Researcher: The target is a Rib/alpha-like domain-containing protein from Bacilli, possibly a single domain of it: TPNVEDETVDFGGKVDLTDNVTNLGDLPSGTTVTDVTKTPIDTTQPGDYTGTIEVTYPDGSKETIDVPVHVVDNR

The starting antibody Fv, numbered sequentially along each chain, is: VH: EVQLVESGGGLVQPGGSLRLSCAASGFTVSKADISWVRQAPGKGLEWVASIYLEEGEIDYADSVKGRFTISADTSKNTAYLQMNSLRAEDTAVYYCARVKLSHGSFTLWGQGTLVTVSS VL: DIQMTQSPSSLSASVGDRVTITCRASQDIYGRLAWYQQKPGKAPKLLIYSADYLKSGVPSRFSGSGSGTDFTLTISSLQPEDFATYYCQQTLDTPWTFGQGTKVEIK

Computed backbone of the complex, before any changes:
């Protein structure tokens, strides 16, 4: 079962959700993570957002997980 | 598993050249930002170069500009550091690291490869 | 360039002690600061990012604080595995610069 940490992004920073699975080393070898967020997050607007990742296992099975995204007002 | 593995270090004479490799596994290098950070024996950490592959940007520290070239081969999922005109002060363990652009920190590091520049 | 200055350069402490390490930037870095731990013979490991956010998997005895130019890493109760050198790094602007390191030794 994937464990996901929230994405905290500095003002104007780049959202990158593909390394937010904290237990990736415990998952089957060959497991991949892709960012499938439909609405791009504007990191010049501080606030809370939701991103979405897709975890693909070596056997081809997939699951989607929401990732909370926090844009910090630290300009 | 997610990892970076450096290779290509060794002993080289001043003025020589060496190419370091940084092989990525568990993620695609074309979607990542890779930096080289070095550490002279008994000394602290010094950033060397960064490649931001999605944006196509490259930055170098002043101490290596004009002598070192960072690049990547996405078909091999590998980043490189070509080091020319090597000097004794370039002697260090060279780490490659992945930058987390959301906060600019180095979240994944390789184990390093030693470069020794000596007569 | 943004200069990062750590203090102290080294310290000795006993298991259970509260340890603090400071990092000063030559200009306001707006909380864009990371802390790393490095054990002998190993690569650095990220502990804290954006001044006070704990990286997942890092024990809660580590905390970061500070703003402007002055930042602190605190280990609330030092453990034997915390014997290491600690580095701060500003993450505001190139060139990416690190403090010179603080070596923590077990007494």

Modeller: Every structure and binding effect here is computed, not measured.

Researcher: Is the variant with light Y49T and S50P worse at binding than the starting design?

Modeller: Yes, it is predicted to be far worse. Light Tyr49 rests against target Thr8, and light Ser50 hydrogen-bonds to target Asp10. Threonine has less reach and proline lacks a hydroxyl, but the variant has no reliable pose, and neither mutation can be singled out.

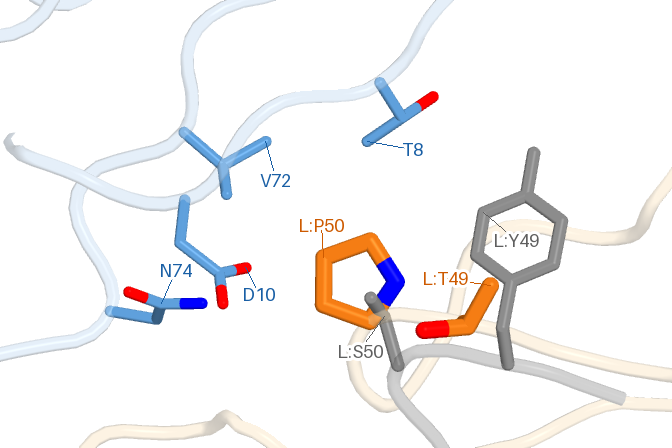
Light Y49T and S50P near target Thr8 and Asp10, with old side chains gray, new ones orange and target residues blue. Only one of the repeated predictions is pictured each time, with dashes for its possible hydrogen bonds; a bond that most other predictions lack is treated as absent in the text.

Researcher: Is binding gained or reduced with heavy L101W?

Modeller: Reduced, in the prediction. Leu101, in heavy CDR3, lies against target Lys14. Tryptophan may be too bulky there, though its placement is uncertain.

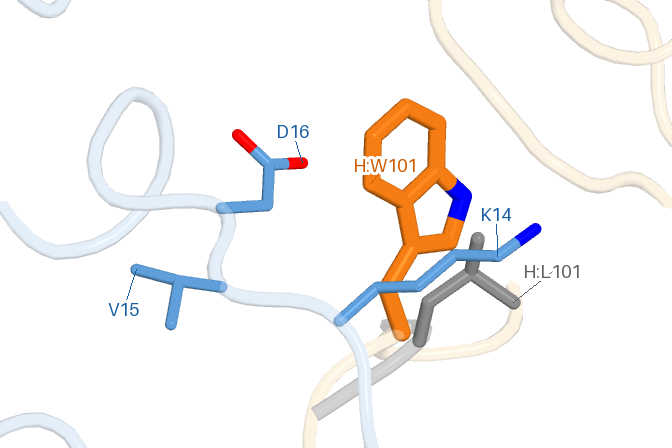
Heavy L101W beside target Lys14, Val15 and Asp16.

Researcher: Which direction does binding move with heavy H103S?

Modeller: Sharply downward, as modelled. Heavy His103 only grazes target Thr8 and Asp10, yet serine leaves no trustworthy pose. Such faint contacts don't explain so large a drop.

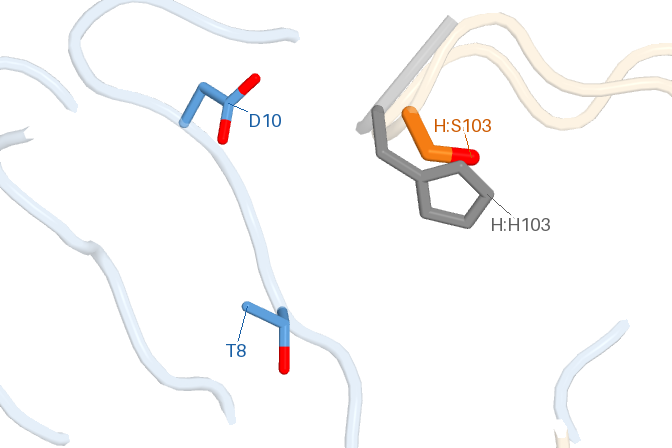
Heavy H103S with target Thr8 and Asp10.

Researcher: Does heavy S102Y hurt binding?

Modeller: Yes, it is predicted to hurt badly. Heavy Ser102 hydrogen-bonds to target Glu7 and the Thr8 backbone, sits against Val9, and makes backbone-to-backbone bonds with Asp10 and Lys14. A tyrosine ring probably cannot fit so snug a site, and no convincing complex emerges.

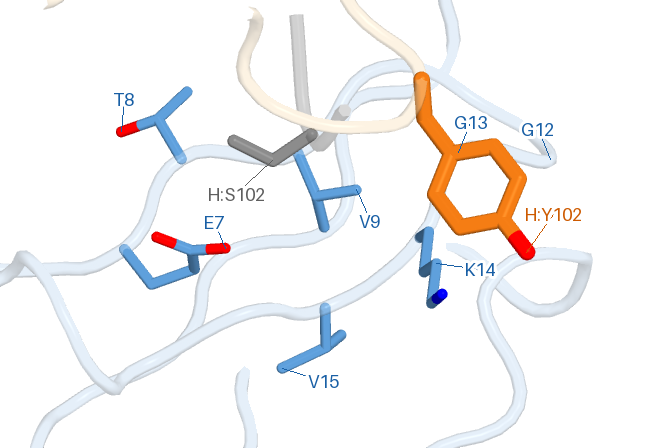
Heavy S102Y overlaid on the earlier pose, near target Glu7, Thr8, Val9 and Lys14.

Researcher: Is binding impaired by heavy H103T with light R32K?

Modeller: Yes, predicted binding is severely impaired, and the pose is unresolved. Arg32, in light CDR1, lies against target Asp10 and hydrogen-bonds to the backbones of Phe11 and Asn74. Lysine keeps the charge but lacks the forked group that can bridge separate acceptors. The histidine replacement could equally be responsible.

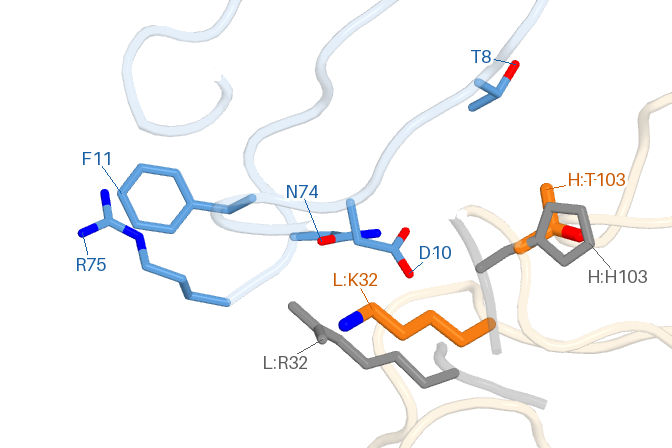
Heavy H103T and light R32K near target Thr8, Asp10, Phe11 and Asn74.

Researcher: Is the variant with heavy S102T and light S50G a worse binder than the incumbent?

Modeller: Yes, far worse by prediction, with no dependable pose. Threonine adds a methyl to heavy Ser102's close quarters, while glycine removes the hydroxyl that bonds to target Asp10. Either could matter.

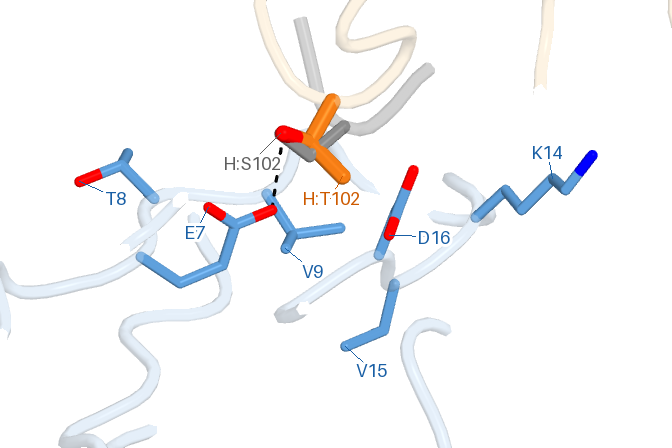
Heavy S102T near target Glu7, Thr8, Val9 and Lys14.

Researcher: Do we gain or lose binding with heavy R98G?

Modeller: We lose a great deal, computationally. Arg98, at the base of heavy CDR3, forms a salt bridge with target Asp16 and leans on Asp19. Glycine removes the side chain and adds flexibility, and the docking becomes uncertain.

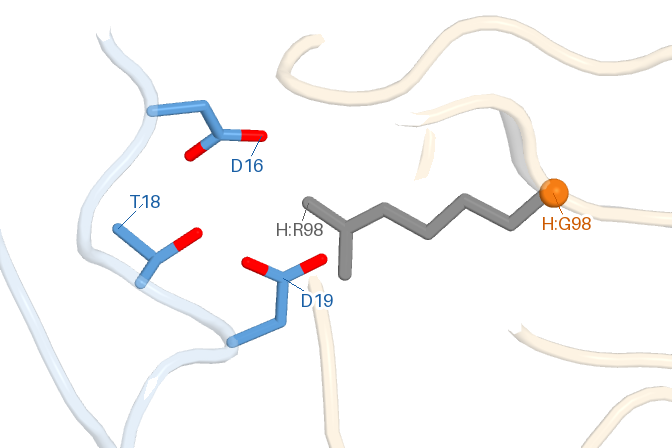
Heavy R98G overlaid on the earlier pose, with target Asp16, Thr18 and Asp19.

Researcher: Which way does binding move with heavy R98N?

Modeller: Nowhere; the prediction stays about flat, and we keep the starting design. Asparagine makes no lasting target contact, so the salt bridge looks dispensable. Glycine's cost may instead come from loosening the loop.

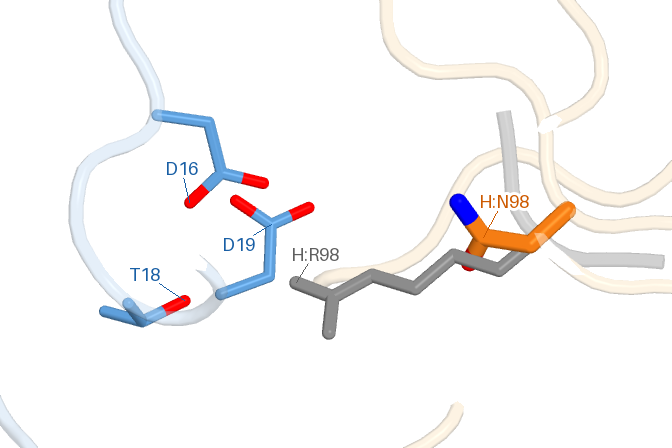
Heavy R98N with target Asp16, Thr18 and Asp19.

Researcher: Does heavy S105T hurt binding?

Modeller: No, it is predicted to help, and this variant becomes the incumbent. Neither residue steadily touches the target, and heavy Ser102 even loses its bond to the target Thr8 backbone. The contacts don't account for the gain; branched threonine might steady heavy CDR3.

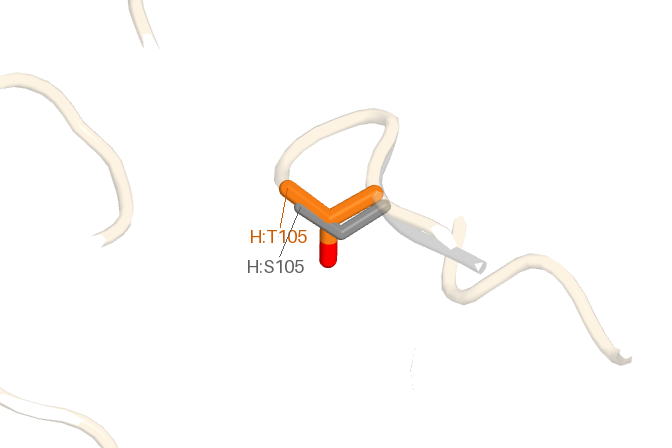
Heavy S105T, with no target residue close enough to draw.

Researcher: Is binding impaired by heavy H103V?

Modeller: Yes, modelled binding is impaired, so histidine stays. Valine settles against target Thr8, which histidine merely brushes, and heavy Ser102 regains its bond to that residue's backbone. Those added contacts leave the decline unexplained.

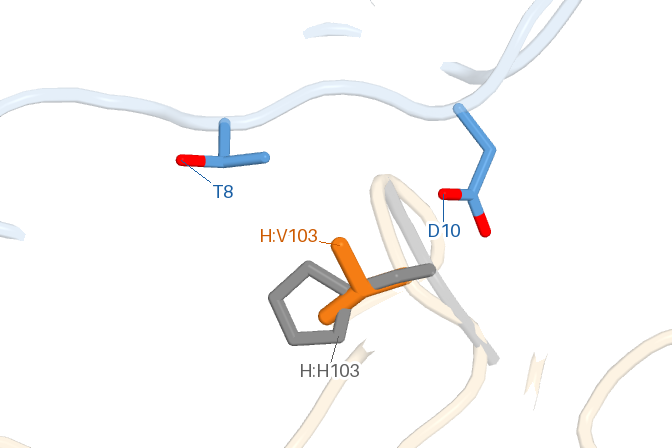
Heavy H103V with target Thr8 and Asp10.

Researcher: Is the heavy E55R variant worse at binding than the incumbent?

Modeller: Yes, it is expected to be much worse. In the incumbent, Glu55 of heavy CDR2 forms a salt bridge with target Lys14. Arginine would put like charges together, although the variant cannot be placed with confidence.

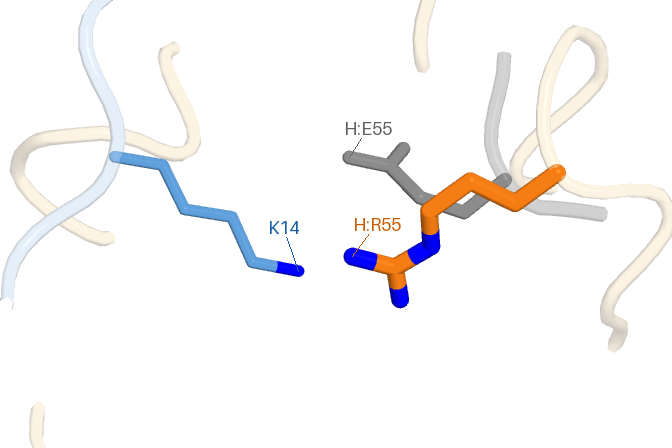
Heavy E55R beside target Lys14.

Researcher: Is binding gained or reduced with heavy E55L?

Modeller: Greatly reduced in the prediction, again without a settled pose. Leucine is neutral, so repulsion alone cannot explain both results. Losing the acidic partner for target Lys14 fits both.

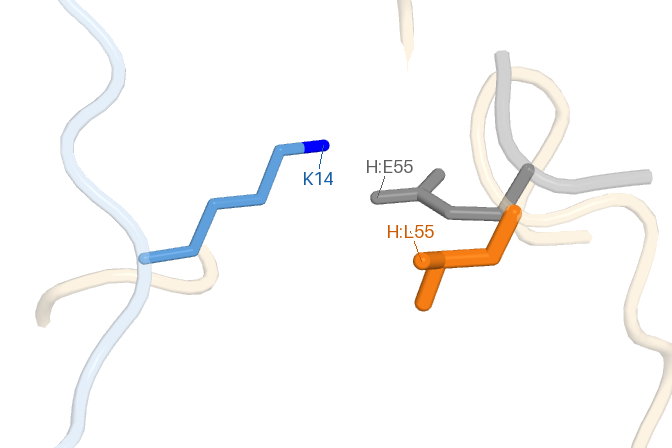
Heavy E55L overlaid on the earlier pose, beside target Lys14.

Researcher: Which direction does binding take with heavy G104N?

Modeller: Upward, as computed, giving a new incumbent. Neither glycine nor asparagine holds a target contact. Heavy Ser102 recovers its bond to the target Thr8 backbone, while heavy Asp33 loses a salt bridge with target Lys14. The benefit is probably indirect, perhaps through the shape of heavy CDR3.

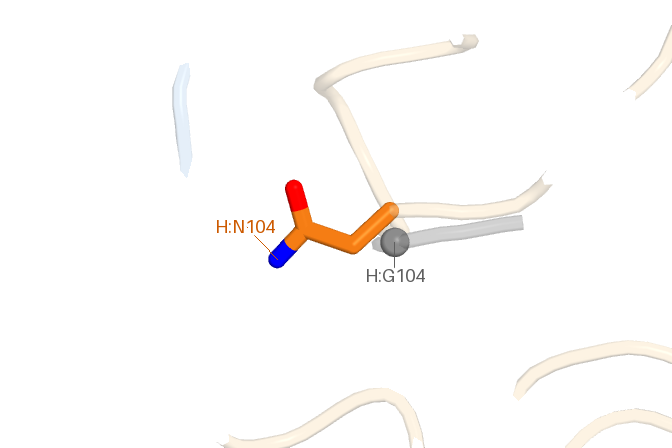
Heavy G104N, with no target residue within drawing range.

Researcher: Does heavy K31N hurt binding?

Modeller: No, predicted binding is essentially unchanged, and the mutation isn't kept. Lys31, in heavy CDR1, has no persistent target contact, and asparagine only skims target Thr18, so the position seems peripheral.

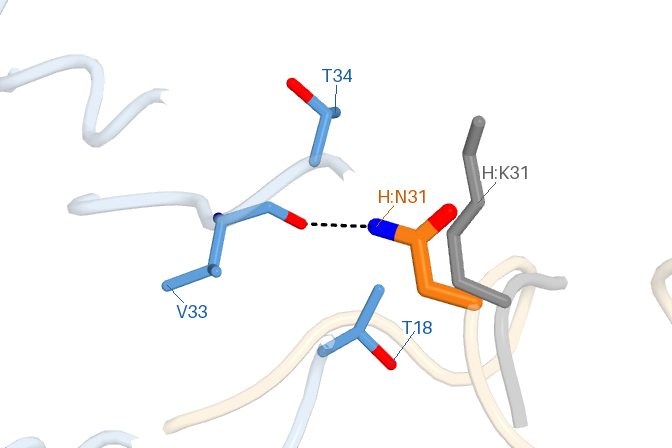
Heavy K31N near target Thr18, Val33 and Thr34.

Researcher: Is binding impaired by heavy H103V together with light D52S?

Modeller: No, it is preserved in the model, and the incumbent stands. Valine, like histidine, just brushes target Thr8 and Asp10, and light position 52 makes no regular contact with either side chain. Both the partner mutation and the background differ from the earlier valine variant, so the milder result has no single explanation.

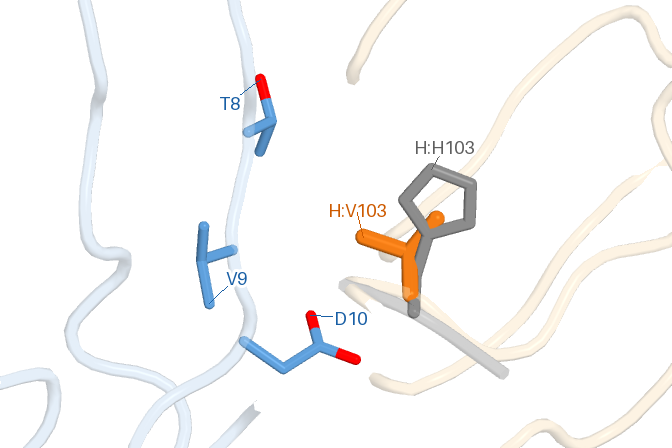
Heavy H103V with target Thr8, Val9 and Asp10.

Researcher: Is the variant with heavy D33L and H103V worse at binding than the incumbent?

Modeller: No, it is predicted to be better, and both mutations carry forward. Asp33, in heavy CDR1, sits close to the like-charged target Asp16; leucine removes that charge without making a steady contact. Heavy Val103 now presses on target Thr8 and Asp10. Heavy Tyr52 gains a hydrogen bond to target Lys14, while heavy Arg98 stops leaning on target Asp19. Relieved repulsion is plausible, since valine hasn't helped before, but no variant isolates D33L.

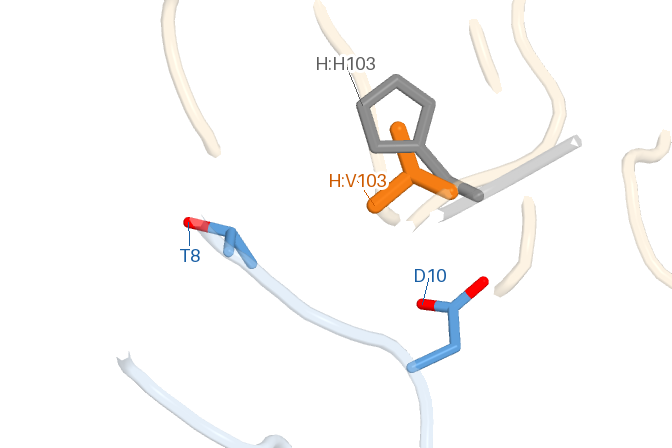
Heavy H103V beside target Thr8 and Asp10.

Researcher: Is binding gained or reduced with light Y53R?

Modeller: Gained, according to the prediction, and this becomes the incumbent. Tyr53, in light CDR2, lies against target Thr8 and Val72. Arginine gives up Val72 but keeps the Thr8 contact and hydrogen-bonds to it, and positive charge may suit this acidic target.

Elsewhere, light Arg32 gains a salt bridge with target Asp10 but loses its bond to the Phe11 backbone. Heavy Tyr52 settles against target Lys14, heavy Val103 comes off target Asp10, and light Tyr49 loses a hydrogen bond to target Thr8.

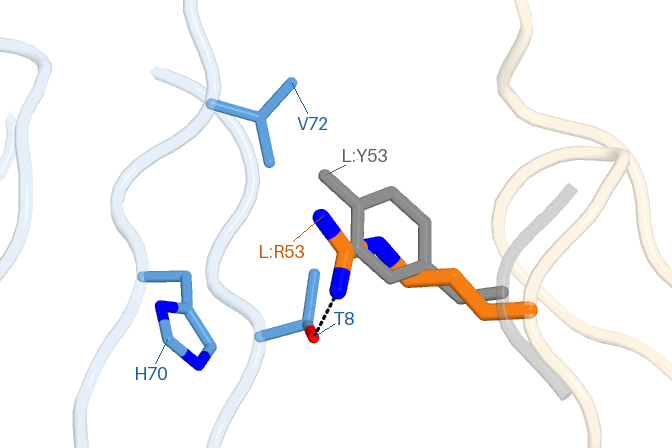
Light Y53R with target Thr8, His70 and Val72.

Researcher: Which way does binding move with heavy S102D and V103R?

Modeller: Steeply downward, as modelled, with no credible pose, so neither is kept. Aspartate would put negative charge where serine bonds to target Glu7, and arginine is much longer than the valine resting on target Thr8. Their effects can't be separated.

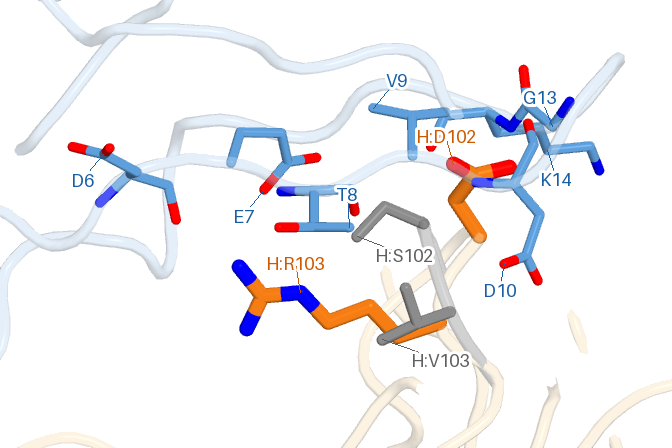
Heavy S102D and V103R overlaid on the earlier pose, near target Glu7, Thr8 and Asp10.

Researcher: Which design is best overall?

Modeller: The one carrying heavy D33L, H103V, G104N and S105T with light Y53R. It has a confidently modelled interface and is predicted to bind far better than the starting design.

Its sequence is: VH: EVQLVESGGGLVQPGGSLRLSCAASGFTVSKALISWVRQAPGKGLEWVASIYLEEGEIDYADSVKGRFTISADTSKNTAYLQMNSLRAEDTAVYYCARVKLSVNTFTLWGQGTLVTVSS VL: DIQMTQSPSSLSASVGDRVTITCRASQDIYGRLAWYQQKPGKAPKLLIYSADRLKSGVPSRFSGSGSGTDFTLTISSLQPEDFATYYCQQTLDTPWTFGQGTKVEIK

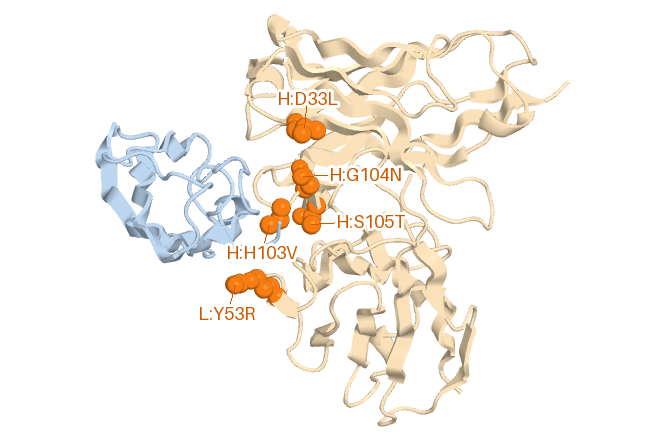
The final complex, with the target pale blue, the binder pale orange and side chains that differ from the start as orange spheres.

Researcher: What does this target want from a binder?

Modeller: The predictions favor a closely fitted heavy CDR3, with small, polar Ser102 bonding to target Glu7 and the neighboring backbone. Beside it, they favor leucine over tryptophan at heavy 101. Valine at heavy 103 helps only in company, if at all, while Asn104 and Thr105 seem to act indirectly.

They also favor complementary charge. Heavy Lys100 pairs with target Glu7 and Asp19, light Arg32 with target Asp10, and light Lys55 with target Glu5, though these pairings aren't tested individually. Target Thr8 is covered by light Tyr49 and suits the long hydrogen-bond donor at light Arg53. Target Lys14 calls for acidic heavy CDR2 side chains: its partner shifts between Glu54, Glu55 and finally Glu57, but replacing Glu55 is costly.

The predictions argue against bulk at heavy 102, glycine at heavy 98, serine at heavy 103 and, more tentatively, an acidic side chain close to target Asp16.